# Editing a nanobody against a SnoaL-like protein

The target is a bacterial SnoaL-like domain-containing protein, or possibly one domain of it.

Target sequence: MSVVDIEAFNADWLKAWSDKDTERLVSFYSEDTVYMDPQTAGGLKGRGALRTYLQGLFGATPEMVYVPEAVWVIEGGFCGRWICTVGPDGAGGKLRGFDLVLLKDGEITHNEVYVHQLPA

Starting nanobody: QVQLVESGGGLVQPGGSLRLSCAASGFTISDYFMSWVRQAPGEGFEWVSSIFKDGDTFDGDSAKGRFTTSRDDAKNTLYLQMSNLQPEDTGVYYCATLISDEYGNAYLSWGQGTQVTVSS

Backbone model:
């Protein structure tokens, strides 16, 4: 995929995170995907586990808005860095996140997430 | 070690009141965006209320007008004052925050919860 195609994919994917649209977000992932973030360090395997996790996460959090910051194309996918603002007008602070995303046939087969809390 | 311990739940009649506490250790709660989250039996998590570092609060629709979140910085304790409780408020209540580890990874931390039961 070209850099432009990856940037478009990343923006669309992060919008699903911001919208808390569980079904749309899960549709980016393959059936056998592996997903890891700080809350799931042992990893989640498969769309079903990911769907259940996202339903819980999206229900348990206030407004979260993810904005792309940078994308690096790699063999088999990309790395992306984003800023997330928490709460109305970002009053809850900011997070900076970094994702490793591996793709096959346009679907995410491996997603690994690291998150930093930015100073207020 | 970061630890959150919820307490103060119990059985109340409709229209009753409860005050929940969340004792925090291993971090200073006034440095963090803190939230109350609940889960009814057989349902997903529902965000209830949050408090910002400056002490301002933001409430979910279910809490608006009935619940008040506050913080006692000297006791490092978060509170949820609930009034006019109804059967729909039955569930396990958790306090939650995003905590950074020594490598800067942020993760959602919460306690074991405290049970609130509203029944006649």

The site spans a helical stretch around target Ala60, strand residues including Leu95 and Val115, and loops carrying Pro38, Pro62 and Pro88. Numbering is sequential along each chain, not by an antibody scheme. All structures and binding changes here are computed, and none has been checked by experiment.

Every edit is to the nanobody. Each variant is built on and compared with the incumbent, the best design so far.

## 1. Position 100

Problem: What does changing serine 100 to leucine in CDR3 do?

Solution: The variant is predicted to bind worse. Ser100 only grazes target Gln117, yet with leucine the complex cannot be modelled reliably. So slight a contact does not explain the loss.

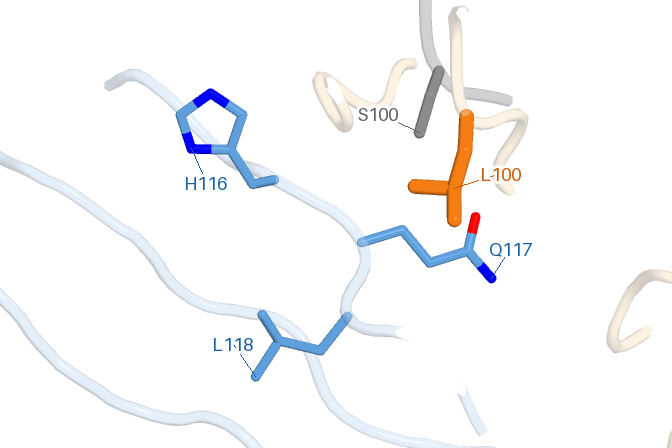
Serine 100 to leucine, overlaid on the earlier pose near target His116, Gln117 and Leu118, with the old side chain gray, the new orange and target residues blue. Here and below, any dashes link polar atoms that lie close in one sampled model; only those that persist from model to model count as bonds in the text.

## 2. Position 58

Problem: How does phenylalanine 58 to valine in CDR2 fare?

Solution: Predicted affinity is lower. Phe58 rests on target Pro88, while the valine variant finds no dependable pose. Aromatic rings stack well on proline, and valine may be too short to substitute.

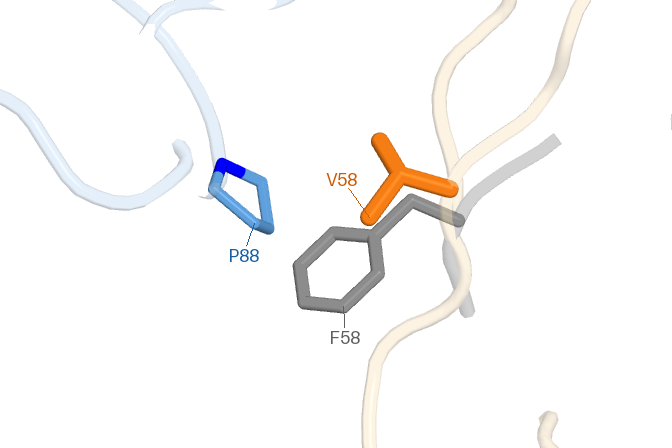
Phenylalanine 58 to valine, beside target Pro88.

## 3. Positions 58 and 106

Problem: What about phenylalanine 58 to leucine with alanine 106 to tryptophan in CDR3?

Solution: The pair underperforms in silico, and its placement is uncertain. It removes the ring on target Pro88 and adds bulk where Ala106 lies against target Val115, hydrogen-bonded backbone to backbone. Either edit could be responsible.

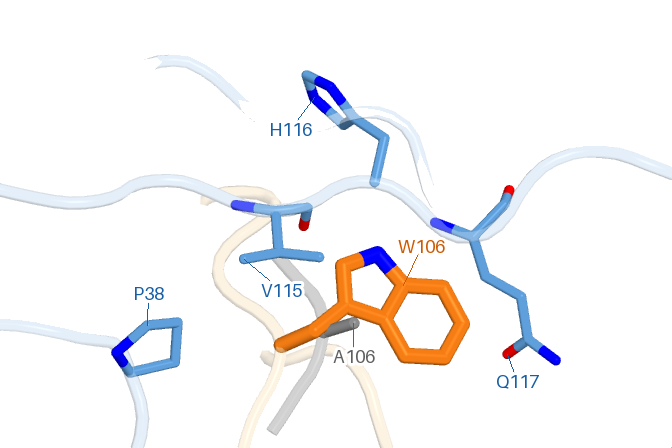
Alanine 106 to tryptophan, overlaid on the earlier pose near target Pro38, Val115, His116 and Gln117.

## 4. Positions 98 and 108

Problem: What follows from leucine 98 to phenylalanine and leucine 108 to threonine, both in CDR3?

Solution: Predicted binding is weaker. In the incumbent, Leu98 touches target Leu95, and Leu108 meets target Gln39 through packing and a backbone hydrogen bond. The variant has no trustworthy pose, and the two effects cannot be separated.

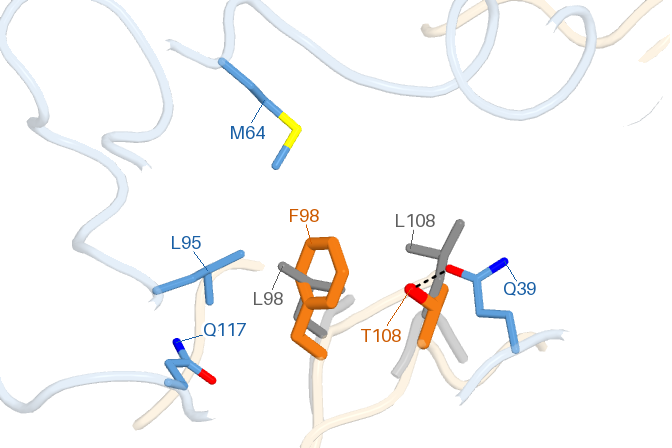
Leucine 98 to phenylalanine and leucine 108 to threonine, with target Gln39, Met64, Leu95 and Gln117.

## 5. Positions 103 and 106

Problem: How do tyrosine 103 to methionine and alanine 106 to arginine in CDR3 compare?

Solution: This variant is predicted to bind worse, with no convincing pose. Tyr103 has no lasting target contact, so suspicion falls on the long, charged arginine beside target Val115, though that edit is not isolated.

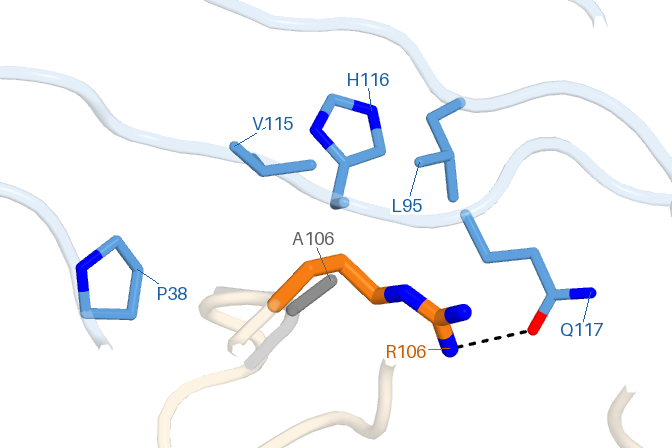
Alanine 106 to arginine, with target Pro38, Leu95, Val115, His116 and Gln117.

## 6. Positions 52 and 98

Problem: What happens with phenylalanine 52 to tyrosine in CDR2 and leucine 98 to tryptophan?

Solution: Predicted affinity is much higher, and the variant becomes the incumbent. Tyr52 keeps the contacts with target Ala91 and Gly92. Where Leu98 reached only target Leu95, Trp98 also covers Thr61, Met64 and Gln117, and binder Tyr32 now meets Gln117 too. The broad indole plausibly fills a largely nonpolar space, although the edits are not tested apart.

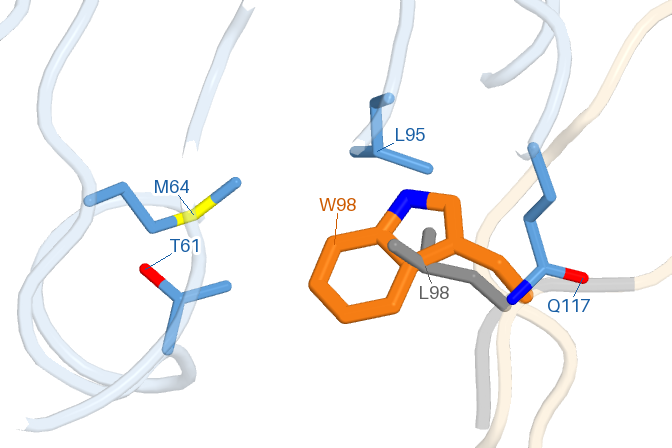
Leucine 98 to tryptophan, among target Thr61, Met64, Leu95 and Gln117.

## 7. Positions 32 and 108

Problem: What comes of tyrosine 32 to asparagine in CDR1 with leucine 108 to phenylalanine?

Solution: Predicted binding is about the same, so the incumbent stays. Asn32 largely gives up the packing on target Gln117, which gains a hydrogen bond from binder Ser100. Phe108 keeps the backbone bond to target Gln39 and adds packing on Gln39 and Thr61. Gains and losses may cancel.

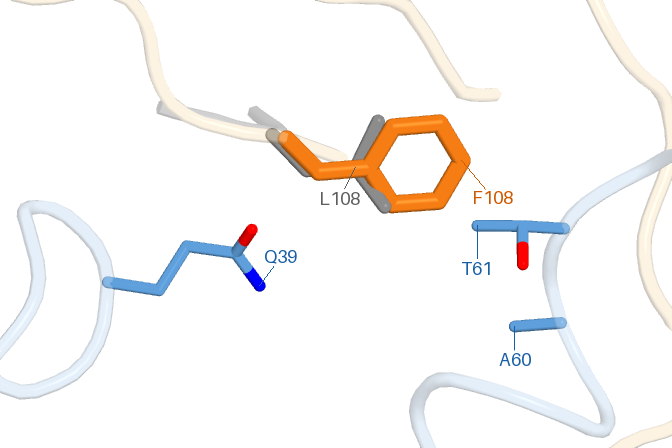
Leucine 108 to phenylalanine, with target Gln39, Ala60 and Thr61.

## 8. Position 58

Problem: How does phenylalanine 58 to tyrosine fare?

Solution: Predicted affinity is essentially unchanged, and the edit is not kept. The incumbent's Phe58 touches target Pro62, Gly87 and Pro88. Tyr58 retains only Pro88, and binder Tyr32 leaves target Gln117, suggesting that the ring on Pro88 is what counts.

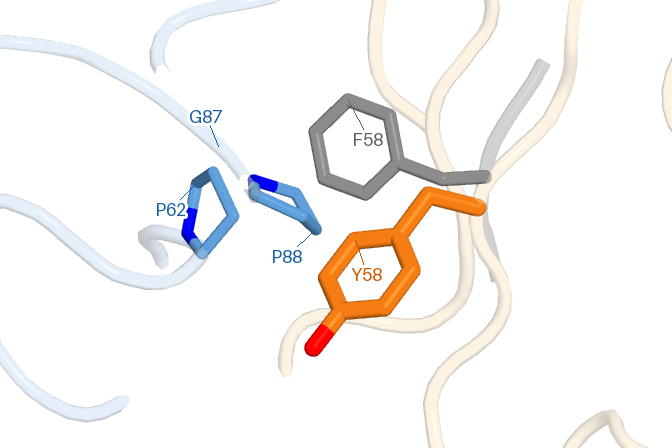
Phenylalanine 58 to tyrosine, near target Pro62, Gly87 and Pro88.

## 9. Position 58

Problem: And phenylalanine 58 to methionine?

Solution: The variant underperforms in silico. Met58 keeps target Pro88 and loses the same contacts as the tyrosine variant, so contacts alone cannot explain the difference. A flexible chain probably matches proline less well than a flat ring.

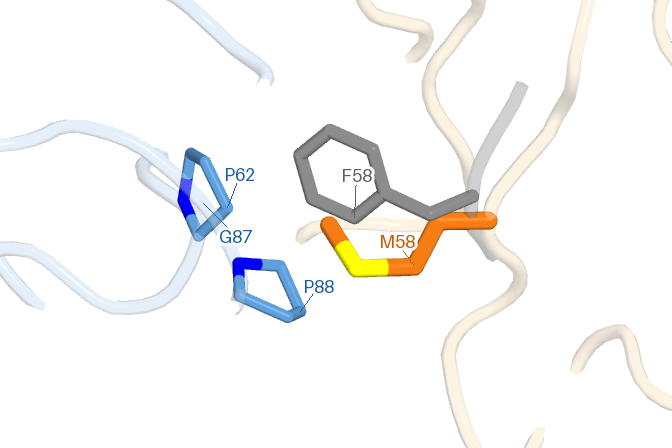
Phenylalanine 58 to methionine, near target Pro62, Gly87 and Pro88.

## 10. Positions 32 and 107

Problem: What do tyrosine 32 to leucine and tyrosine 107 to histidine in CDR3 do?

Solution: The pair is predicted to bind better and is carried forward. Leu32 only brushes target Gln117, while His107 keeps tyrosine's packing on target Pro38 and adds a hydrogen bond to its backbone. Binder Asn105 gains a bond to the target Val115 backbone, and Trp98 trades target Thr61 for Val86. The new bonds may explain the gain, but neither edit is isolated.

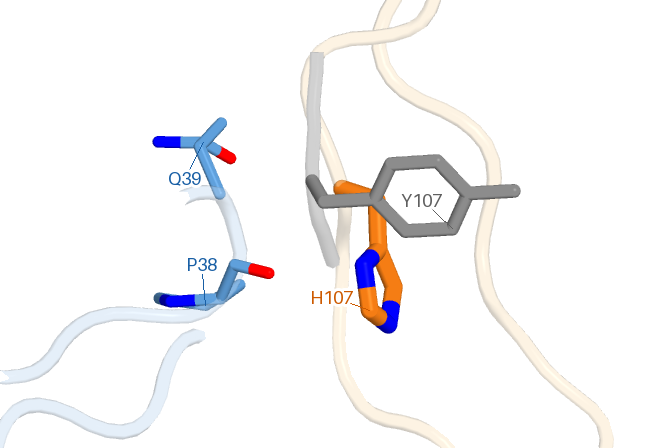
Tyrosine 107 to histidine, beside target Pro38 and Gln39.

## 11. Position 106

Problem: What is the effect of alanine 106 to isoleucine?

Solution: Predicted binding is far weaker. Ile106 preserves alanine's backbone bond to target Val115 and its packing on Val115 and His116, and even reaches Gln117. However, binder Trp98 loses target Val86, and Phe58 loses Pro62 and Gly87. Extra bulk against this strand seems to shift the nanobody.

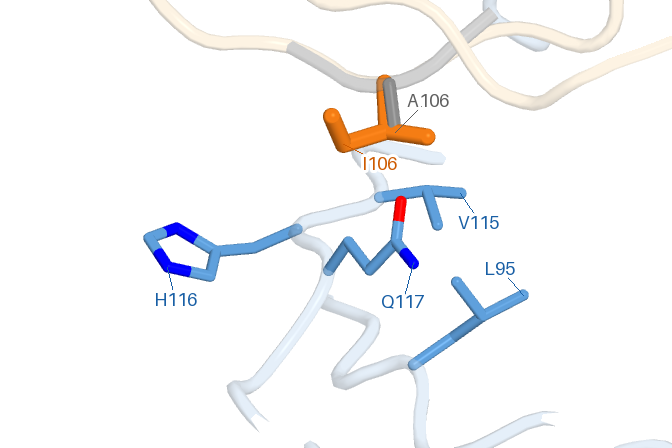
Alanine 106 to isoleucine, with target Leu95, Val115, His116 and Gln117.

## 12. Position 52

Problem: What happens on changing tyrosine 52 to asparagine?

Solution: The variant outperforms in silico and takes over as incumbent. Tyr52 lay on target Ala91 and Gly92, whereas Asn52 scarcely reaches Ala91. Binder Phe58 picks up Ala91 while leaving Pro62 and Gly87, Trp98 gains target Gln117, and Trp47 loses target Ala60. The smaller side chain may let its neighbours settle, though the contacts give no clear answer.

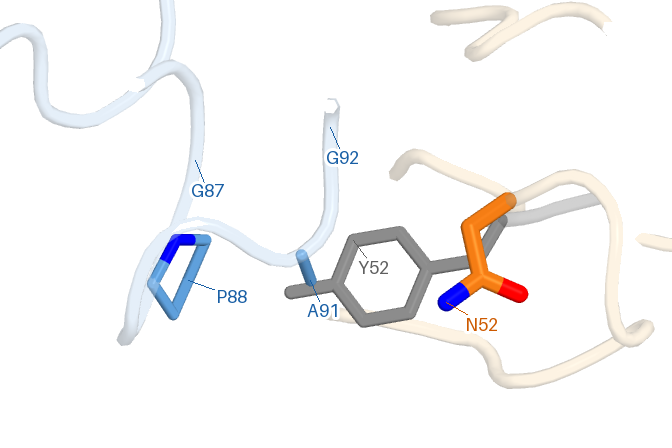
Tyrosine 52 to asparagine, near target Gly87, Pro88, Ala91 and Gly92.

## 13. Positions 98 and 106

Problem: How do tryptophan 98 to methionine and alanine 106 to leucine fare?

Solution: Predicted affinity is lower. Trp98 spans target Thr61, Met64, Val86, Leu95 and Gln117, but Met98 merely skims Leu95 and Val115. Leu106 keeps alanine's contacts and adds Gln117, and binder Trp47 regains target Ala60. Both the lost indole and the bulk at 106 could contribute.

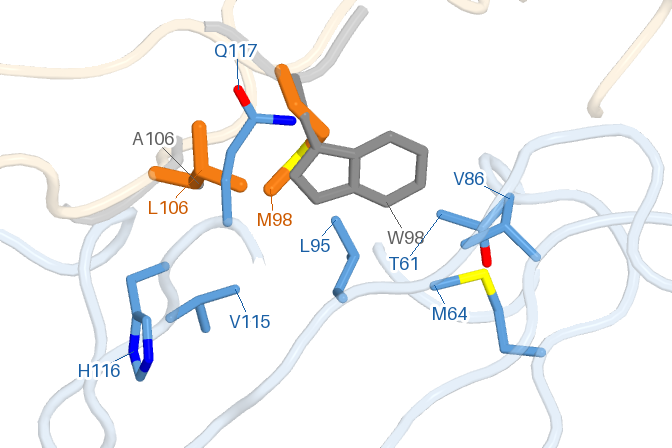
Alanine 106 to leucine and tryptophan 98 to methionine, with target Thr61, Met64, Val86, Leu95, Val115, His116 and Gln117.

## 14. Positions 33 and 58

Problem: What about phenylalanine 33 to tyrosine in CDR1 with phenylalanine 58 to isoleucine?

Solution: The variant is predicted to bind worse. Tyr33 keeps phenylalanine's contacts with target Pro62, Val86, Ala91 and Gly92, while Ile58 holds Pro88 but loses Ala91. That fits a preference for a ring at 58, though the new hydroxyl at 33 may also cost something.

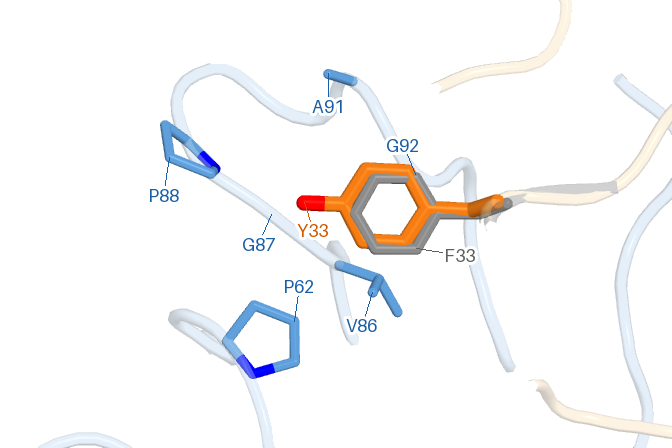
Phenylalanine 33 to tyrosine, with target Pro62, Val86, Gly87, Pro88, Ala91 and Gly92.

## 15. Positions 104 and 107

Problem: What follows from glycine 104 to leucine and histidine 107 to leucine in CDR3?

Solution: The pair underperforms by a wide margin in silico. Leu104 loses glycine's faint contact with target Val115 and His116. Leu107, whose side chain cannot hydrogen-bond, leaves target Pro38 for Val115, and binder Trp98 loses target Gln117. The missing bond, the loss of glycine's flexibility, or both may be responsible.

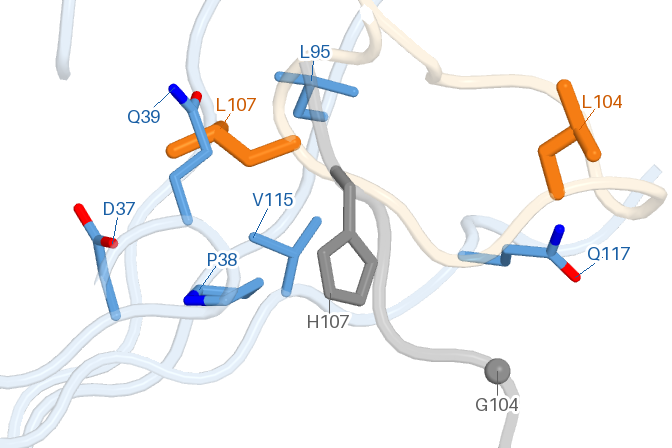
Histidine 107 to leucine and glycine 104 to leucine, with target Asp37, Pro38, Gln39, Leu95, Val115 and Gln117.

## 16. Position 58

Problem: How does phenylalanine 58 to tyrosine fare with Asn52 nearby?

Solution: Predicted binding holds about level, and the incumbent stays. Both rings lie on target Pro88 and Ala91, so the hydroxyl appears to add little.

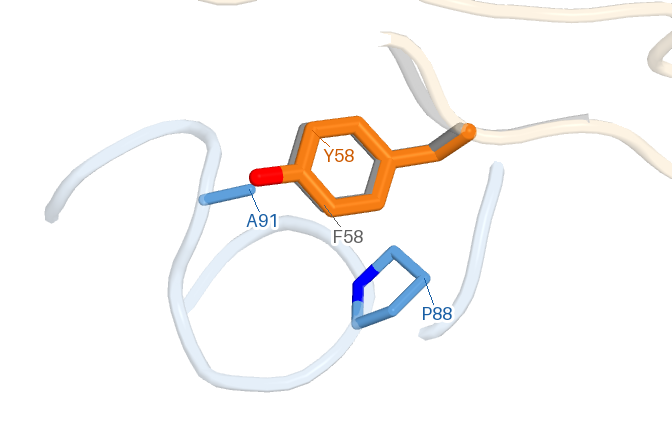
Phenylalanine 58 to tyrosine, beside target Pro88 and Ala91.

## What the target wants

The best design is variant 12, carrying tyrosine 32 to leucine, phenylalanine 52 to asparagine, leucine 98 to tryptophan and tyrosine 107 to histidine. It is predicted to bind far better than the starting nanobody, with a confidently modelled interface.

Final sequence: QVQLVESGGGLVQPGGSLRLSCAASGFTISDLFMSWVRQAPGEGFEWVSSINKDGDTFDGDSAKGRFTTSRDDAKNTLYLQMSNLQPEDTGVYYCATWISDEYGNAHLSWGQGTQVTVSS

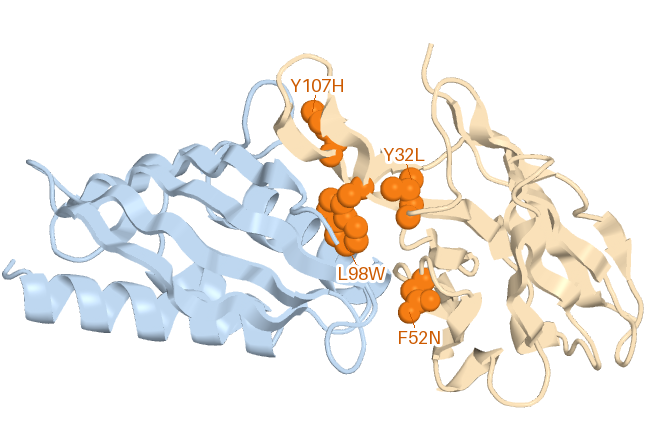
The final complex, with the target pale blue, the nanobody pale orange and side chains that differ from the start as orange spheres.

The predictions favor a broad aromatic at binder position 98, where tryptophan covers target Thr61, Met64, Val86, Leu95 and Gln117. They also favor phenylalanine or tyrosine at 58 against target Pro88, with a small polar residue preferred to tyrosine at 52. Binder Phe33 sits on target Pro62, Val86, Ala91 and Gly92. The unedited framework residues Val37, Phe45, Trp47 and Trp110 provide nonpolar cover around target Ala60, and Trp47 pairs backbones with target Gly59.

CDR3 appears to need a close fit to the target backbone. Alanine at 106 pairs with target Val115, Asn105 bonds to the same residue, and histidine at 107 offers a hydrogen-bonding ring to target Pro38. The Leu108 backbone bonds to target Gln39.

The predictions argue against bulk at 106, nonaromatic side chains at 58 and leucine at 100. Less certainly, since they come only in pairs, methionine at 98 and leucine at 104 or 107 are also best avoided.